Designing a nanobody against a FimD/PapC C-terminal domain-containing protein

The target is a FimD/PapC C-terminal domain-containing protein from Providencia.

Target sequence: MVLVHFPVKRGKRSFFTIRLADGKLAPFGALASLVTEKGELTSNDINVGIINDMGQVYLSGLEPSGTIKLKWGAKQSQQCEFQYQLLETDLNQGFYHVPVICQRKEAL

Starting nanobody, numbered sequentially along the chain: QVQLQESGGGLVQAGGSLRLSCAASGSILSDYGMGWYRQAPGKQREFVAISTEQYKQYAGSVKGRFTISRDNAKNTVYLQMNSLEPEDTAVYYCNVFIGTVDYWGQGTQVTVSA

Co-folded model of the target and the binder:
Amino acid sequence: MVLVHFPVKRGKRSFFTIRLADGKLAPFGALASLVTEKGELTSNDINVGIINDMGQVYLSGLEPSGTIKLKWGAKQSQQCEFQYQLLETDLNQGFYHVPVICQRKEAL
Amino acid sequence: QVQLQESGGGLVQAGGSLRLSCAASGSILSDYGMGWYRQAPGKQREFVAISTEQYKQYAGSVKGRFTISRDNAKNTVYLQMNSLEPEDTAVYYCNVFIGTVDYWGQGTQVTVSA
Repeated sequence: MVLVHFPVKRGKRSFFTIRLADGKLAPFGALASLVTEKGELTSNDINVGIINDMGQVYLSGLEPSGTIKLKWGAKQSQQCEFQYQLLETDLNQGFYHVPVICQRKEAL
Repeated sequence: QVQLQESGGGLVQAGGSLRLSCAASGSILSDYGMGWYRQAPGKQREFVAISTEQYKQYAGSVKGRFTISRDNAKNTVYLQMNSLEPEDTAVYYCNVFIGTVDYWGQGTQVTVSA
């Protein structure tokens, strides 16, 4: 007899609108991943998302603050990061209307 | 529809300071990102700073030297640039982001001489 447990999702959820350092929307199809507190990419599927054609991604399992990495290729010019902070005063905790700027790690 | 006008550019010696202003007109200012990008000759446009009601971001190359601030009553964003270096020479563009829509100013030249 096998018991099946569904994991309980924990943490906050947010949509992000993301732009690159040149002002363009983040690339369609780019992978967005939560970076752990130790600076490693998460292996947790709920902390990973795909950028849509409007530069947006939905992520769940978020702490109130953290770092998100985008990757759409192997070159440093095809990777970037941004820090986020989810504030209690957001009217809709899961949504940011103002874009965050994703920058290469060397430019932070 | 938003119109942006930069001012405060000019020529300054290395180590000096300038303050850029961007006055916005039209229907703006609640929950928008206002900021600055720059473009040096022969280079791609690069992010400098952005301010919202809730946070500020800076390019690493300007952290500690540049400060963005905002006066909502005047519909104006400012960039205080201290400890200027020749590498800061560029046309500086004011910018407003609203979701996926953006507005850009005409640019103001900043030239930093050695």

All structures here, and every gain, loss or lack of change in binding, are computed rather than measured.

What does Q57K, in the binder's CDR2, do to the starting design?

Prediction: It is predicted to weaken binding greatly. Q57 lies against target I101 and hydrogen bonds to its backbone, whereas the mutant has no reliable placement on the target. A neutral amide probably suits this partly hydrophobic site better than a charged amine. The starting sequence remains the working design.

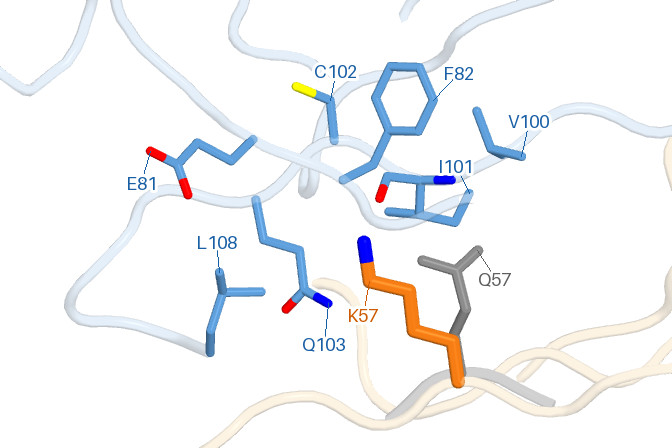
Q57K overlaid on the earlier design near target V100, I101 and Q103, with the old side chain gray, the new one orange and target residues blue. Each close-up shows one of several predicted models, with close polar atoms joined by dashes; the text counts only contacts that most of the models share.

How do I50V, Q54L and Y55F in CDR2 fare together with F97W in CDR3?

Prediction: The mutant is expected to bind far worse, and is set aside. Originally, binder I50 grazes target P99 and I101, Q54 rests on target L87, Y55 hydrogen bonds to the target's P99 backbone, and F97 meets target R19 and P99. The new complex is too uncertain to read, so no single substitution can be blamed.

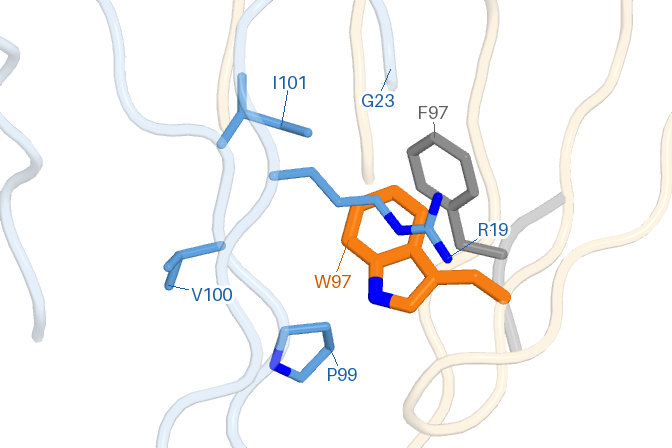
F97W near target R19, P99 and I101.

What happens with Y32I, Y58L, A59S and T100F, spread across the three CDRs?

Prediction: The calculation strongly disfavors this set, which is dropped. Binder Y32 and A59 make only light contact beforehand. The backbones of binder Y58 and T100 hydrogen bond to target Q103 and R19 respectively, and T100 also touches target M54. No dependable arrangement emerges for the mutant, and the four effects cannot be separated.

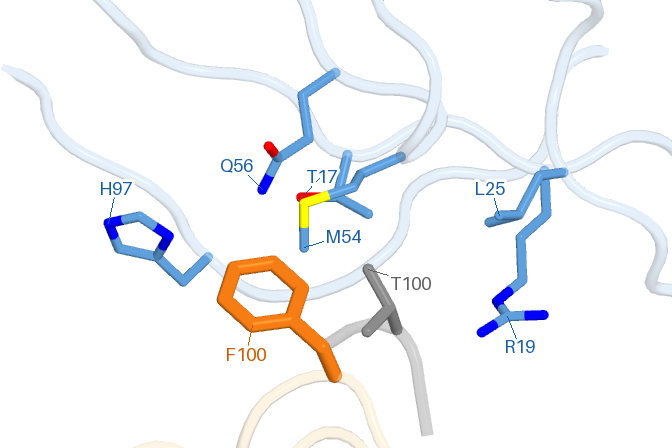
T100F near target T17, R19 and M54.

How does D31Y in CDR1 affect the complex?

Prediction: It is predicted to destabilize the complex. Binder D31 only brushes target V98, while the tyrosine settles against target H97, and binder Y55 gains contact with target V100. These added contacts do not explain the decline, and D31 stays.

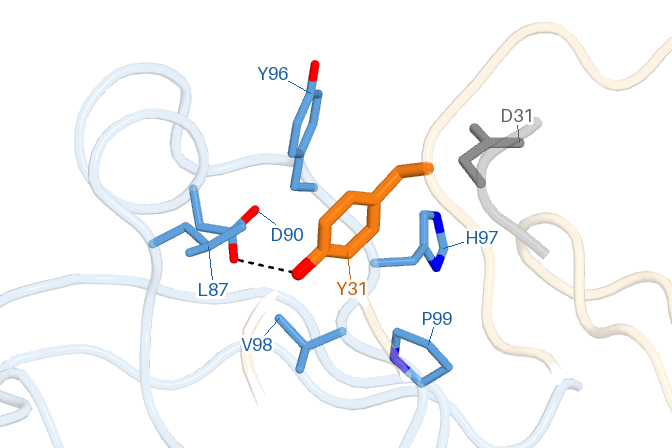
D31Y near target H97, V98 and P99.

What about D31E at the same position?

Prediction: Affinity is expected to stay about the same. Glutamate keeps the charge and trades a faint touch on target V98 for one on P99. The backbone of binder G99 gains a hydrogen bond to target R19, while binder T52 loses contact with target V98. These shifts may offset each other, and the working design is unchanged.

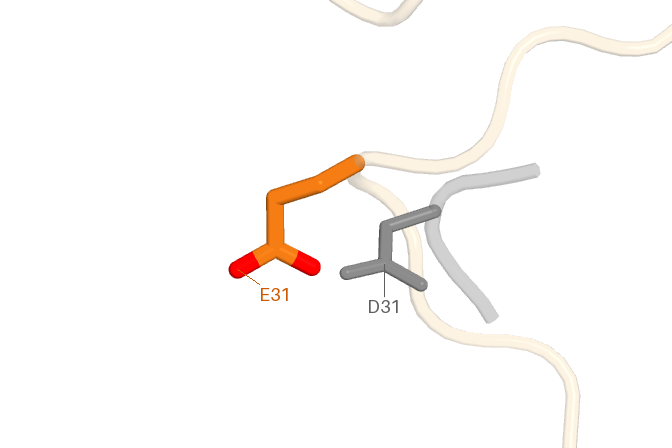
D31E, with no target residue close enough to be drawn.

What is the effect of Q54W in CDR2?

Prediction: Binding is predicted to weaken sharply, so the substitution is not kept. Binder Q54 sits against target L87, but with tryptophan the nanobody finds no well-defined position. The rigid double ring may be too large for the site.

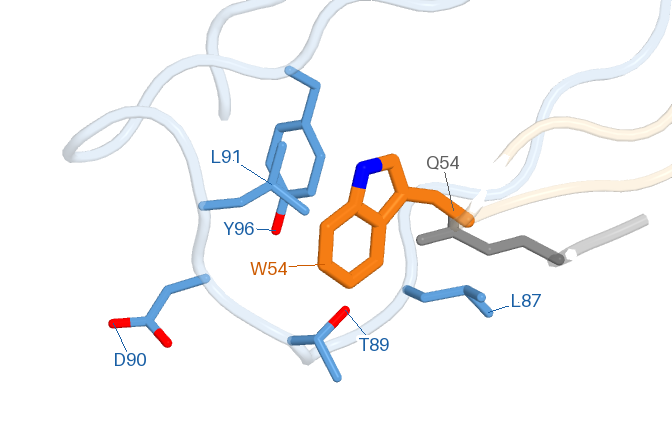
Q54W near target L87, T89 and D90.

How does T100W in CDR3 compare with the working design?

Prediction: It is expected to reduce affinity greatly, and is discarded. Binder T100 touches target M54 and bonds through its backbone to target R19, while the mutant's contacts cannot be established. Together with the earlier mutant containing T100F, this suggests little room for an aromatic ring, although only tryptophan is tested alone.

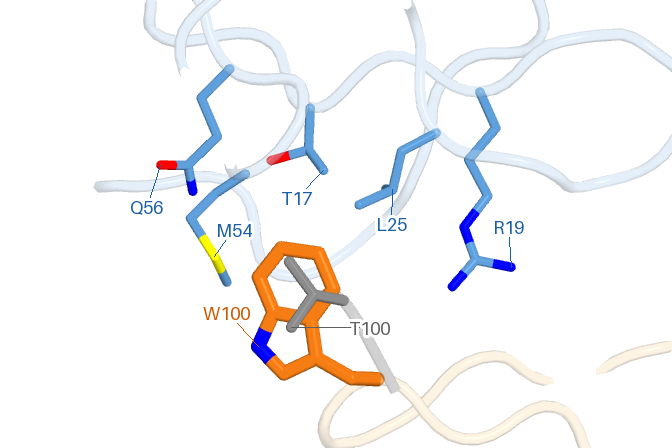
T100W near target R19, L25 and M54.

What follows from I28L in CDR1?

Prediction: This mutant is predicted to bind better and becomes the working design. Neither isoleucine nor leucine contacts the target consistently. Binder Y55 gains contact with target V100, but it also does so with D31Y, so the contacts leave the gain unexplained. An indirect effect on loop shape is possible.

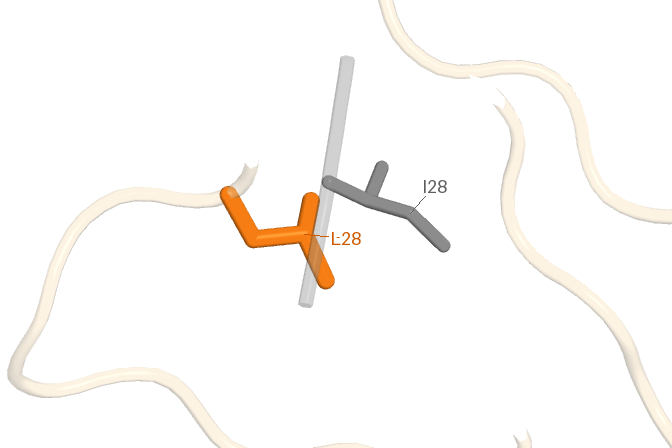
I28L, with no target residue near enough to appear.

With L28 in place, what does Y55Q in CDR2 do?

Prediction: It is expected to enhance affinity and is carried forward. Tyrosine hydrogen bonds to the target's P99 backbone and leans on V100. Glutamine instead bonds to the backbone of target Q83 and lies against Y84, on another strand. Binder Q54 also gains contact with target Q85 and V98, and binder F97 with target I101. A flexible amide plausibly suits the exposed backbone and lets its neighbors settle closer.

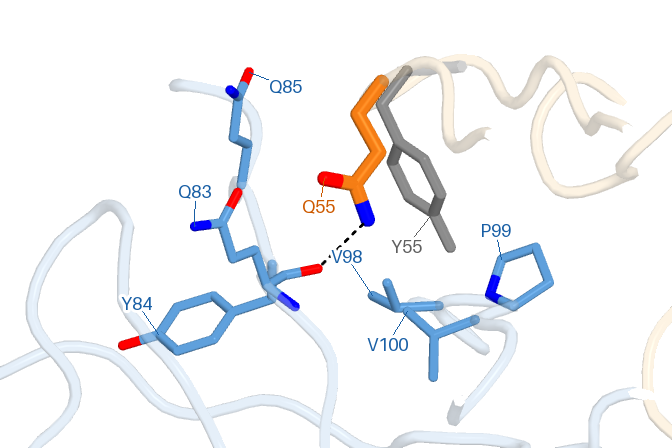
Y55Q near target Q83, Y84, P99 and V100.

How does the working design respond to G99N in CDR3?

Prediction: The substitution is predicted to destabilize the complex severely, and glycine is retained. Binder G99 only skims target T17 and R19, yet the asparagine mutant has no trustworthy fit. The loop may need glycine's small size or its freedom to adopt unusual backbone angles.

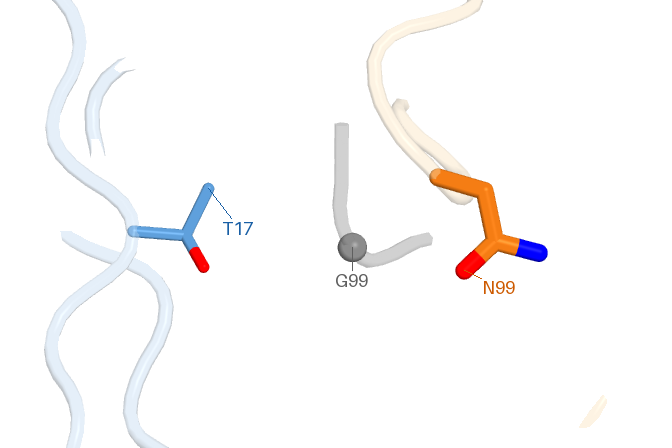
G99N near target T17.

What comes of combining Y32M and G33S in CDR1 with I50L and T52V in CDR2?

Prediction: The combination is predicted to bind much worse and is not adopted. In the working design, binder Y32 and G33 lightly touch target P99, T52 rests against that proline, and I50 meets target I101. The mutant's placement is unresolved. Reshaping so much around one hydrophobic patch may spoil the fit, but the individual effects are unknown.

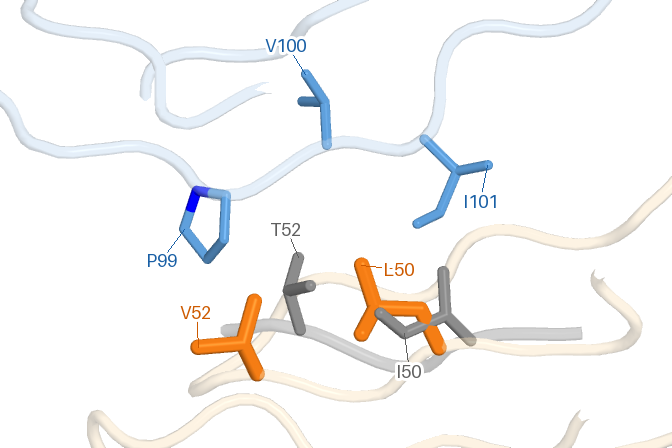
I50L and T52V near target P99, V100 and I101.

How do S30R in CDR1, Q54Y in CDR2, and I98D and D102S in CDR3 perform together?

Prediction: They are predicted to strengthen binding, and all four enter the working design. Binder Q54 touches target Q85, L87 and V98, whereas Y54 lies along target H97, V98 and P99 and hydrogen bonds to the H97 backbone. Binder D102, by now only grazing target R19, gives way to a serine that hydrogen bonds to it. Binder positions 30 and 98 make no lasting contact before or after.

Elsewhere, binder Y32 closes onto target P99, Q55 adds a bond to the target's Q85 backbone, and N95 bonds to target R19. Binder F97 loses target I101, and T100 loses target R19 and M54. The new hydrogen bonds and ring contacts may outweigh these losses, but no substitution can be credited alone.

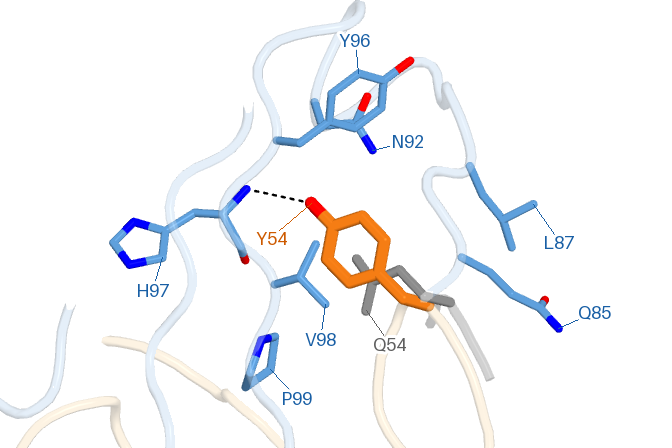
Q54Y near target H97, V98 and P99.

What does Y54H change in this setting?

Prediction: It is disfavored by the calculation, so Y54 stays. Histidine keeps the bond to the target's H97 backbone and the contact with V98. It gives up close packing with target H97 and P99, touching L87 and hydrogen bonding to D90 instead. Binder E53 also ends up near target D90, bringing like charges together. That repulsion and the lost packing could explain the decline.

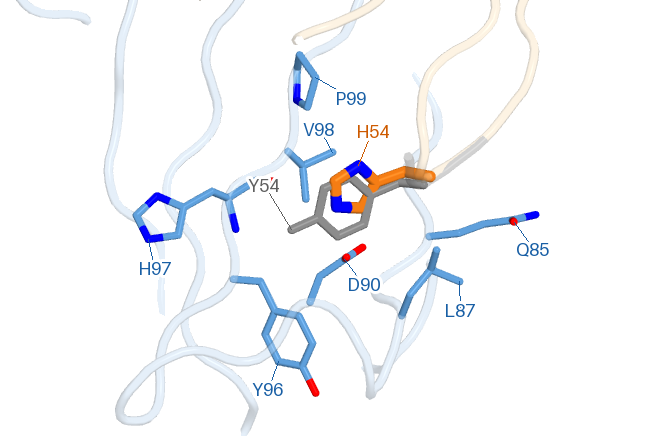
Y54H near target L87, D90, H97 and V98.

What happens with T52M in CDR2?

Prediction: A large reduction in affinity is expected, and the mutant is dropped. Methionine contacts target P99 just as threonine does, but binder I50 loses target I101, and binder Y54 loses both its packing and its hydrogen bond with target H97. The longer side chain probably pushes its neighbors off the strand.

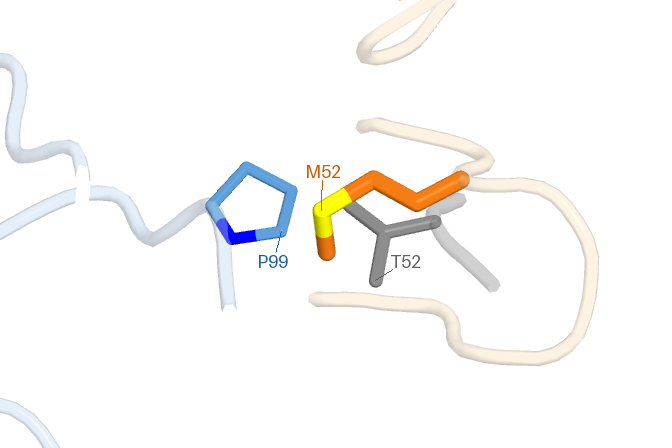
T52M beside target P99.

How does Q55F in CDR2 fare?

Prediction: It is predicted to weaken binding substantially, and Q55 is kept. Glutamine hydrogen bonds to the backbone of target Q83 and Q85. Phenylalanine cannot make these bonds and lies against target V98 and V100 instead. Since glutamine is also favored over tyrosine, polar contact with the Q83 strand seems to matter more here than aromatic packing.

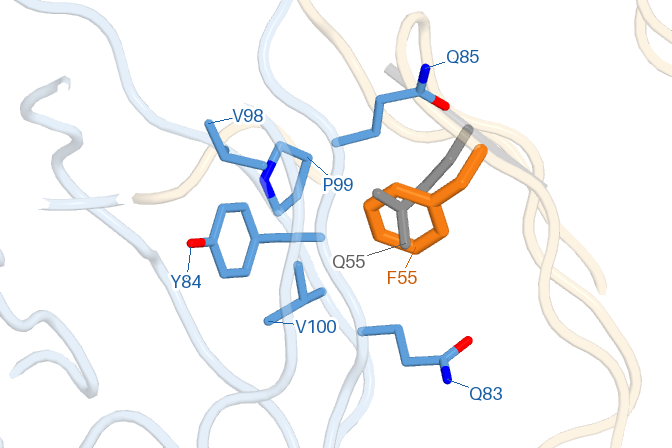
Q55F near target Q83, Q85, V98 and V100.

What is the effect of T52S in CDR2?

Prediction: The mutant is predicted to bind worse, and T52 remains. Serine lacks threonine's methyl group, and firm contact with target P99 fades to a light touch. Taken with T52M, this suggests a snug space that serine underfills and methionine overfills.

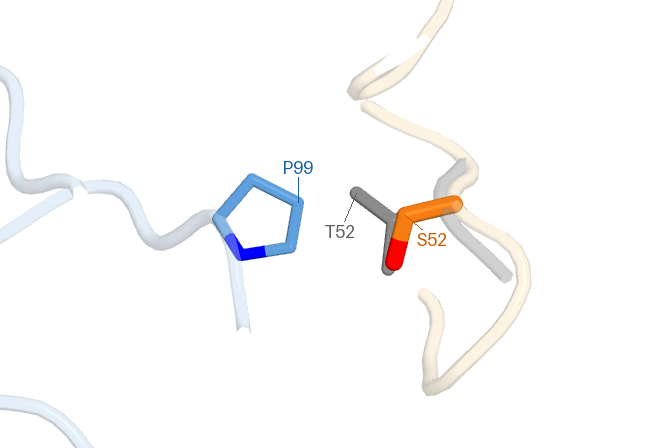
T52S beside target P99.

The best design overall carries I28L, S30R, Q54Y, Y55Q, I98D and D102S. It is predicted to bind far better than the starting nanobody, with a confidently modelled interface.

Final sequence: QVQLQESGGGLVQAGGSLRLSCAASGSLLRDYGMGWYRQAPGKQREFVAISTEYQKQYAGSVKGRFTISRDNAKNTVYLQMNSLEPEDTAVYYCNVFDGTVSYWGQGTQVTVSA

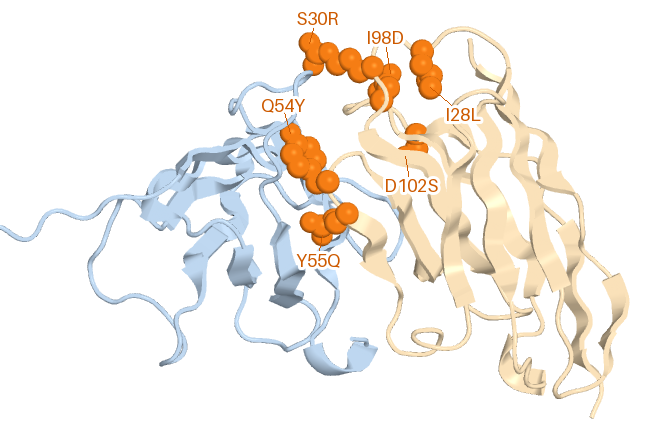
The whole final complex, with the target pale blue, the binder pale orange and side chains that differ from the start as orange spheres.

The predictions favor a binder that fits closely along the target strand from H97 to Q103, mainly through CDR2. They favor threonine at binder position 52, beside target P99, and tyrosine at 54, along target H97 to P99. Neutral glutamines suit binder positions 55 and 57, the first bonding to the backbone of target Q83 and Q85, the second to that of I101. Binder Y32 and I50 add packing against target P99 and I101, although neither is varied alone.

Other contacts in the final model are also untested individually. Target R19 hydrogen bonds to the small polar side chains of binder N95 and S102, while binder F97 covers target T17, R19 and L25. Binder E53 bonds to target T89 and N92. Binder F47, Y58 and G60 make backbone hydrogen bonds to target A21, Q103 and A107 respectively, and binder Y37 rests on target G23.

Away from the contacts, the calculations prefer leucine to isoleucine at binder position 28. They argue against tyrosine at 31, a longer or smaller side chain at 52, tryptophan or histidine at 54, aromatic rings at 55, lysine at 57, asparagine in place of glycine at 99, and tryptophan at 100.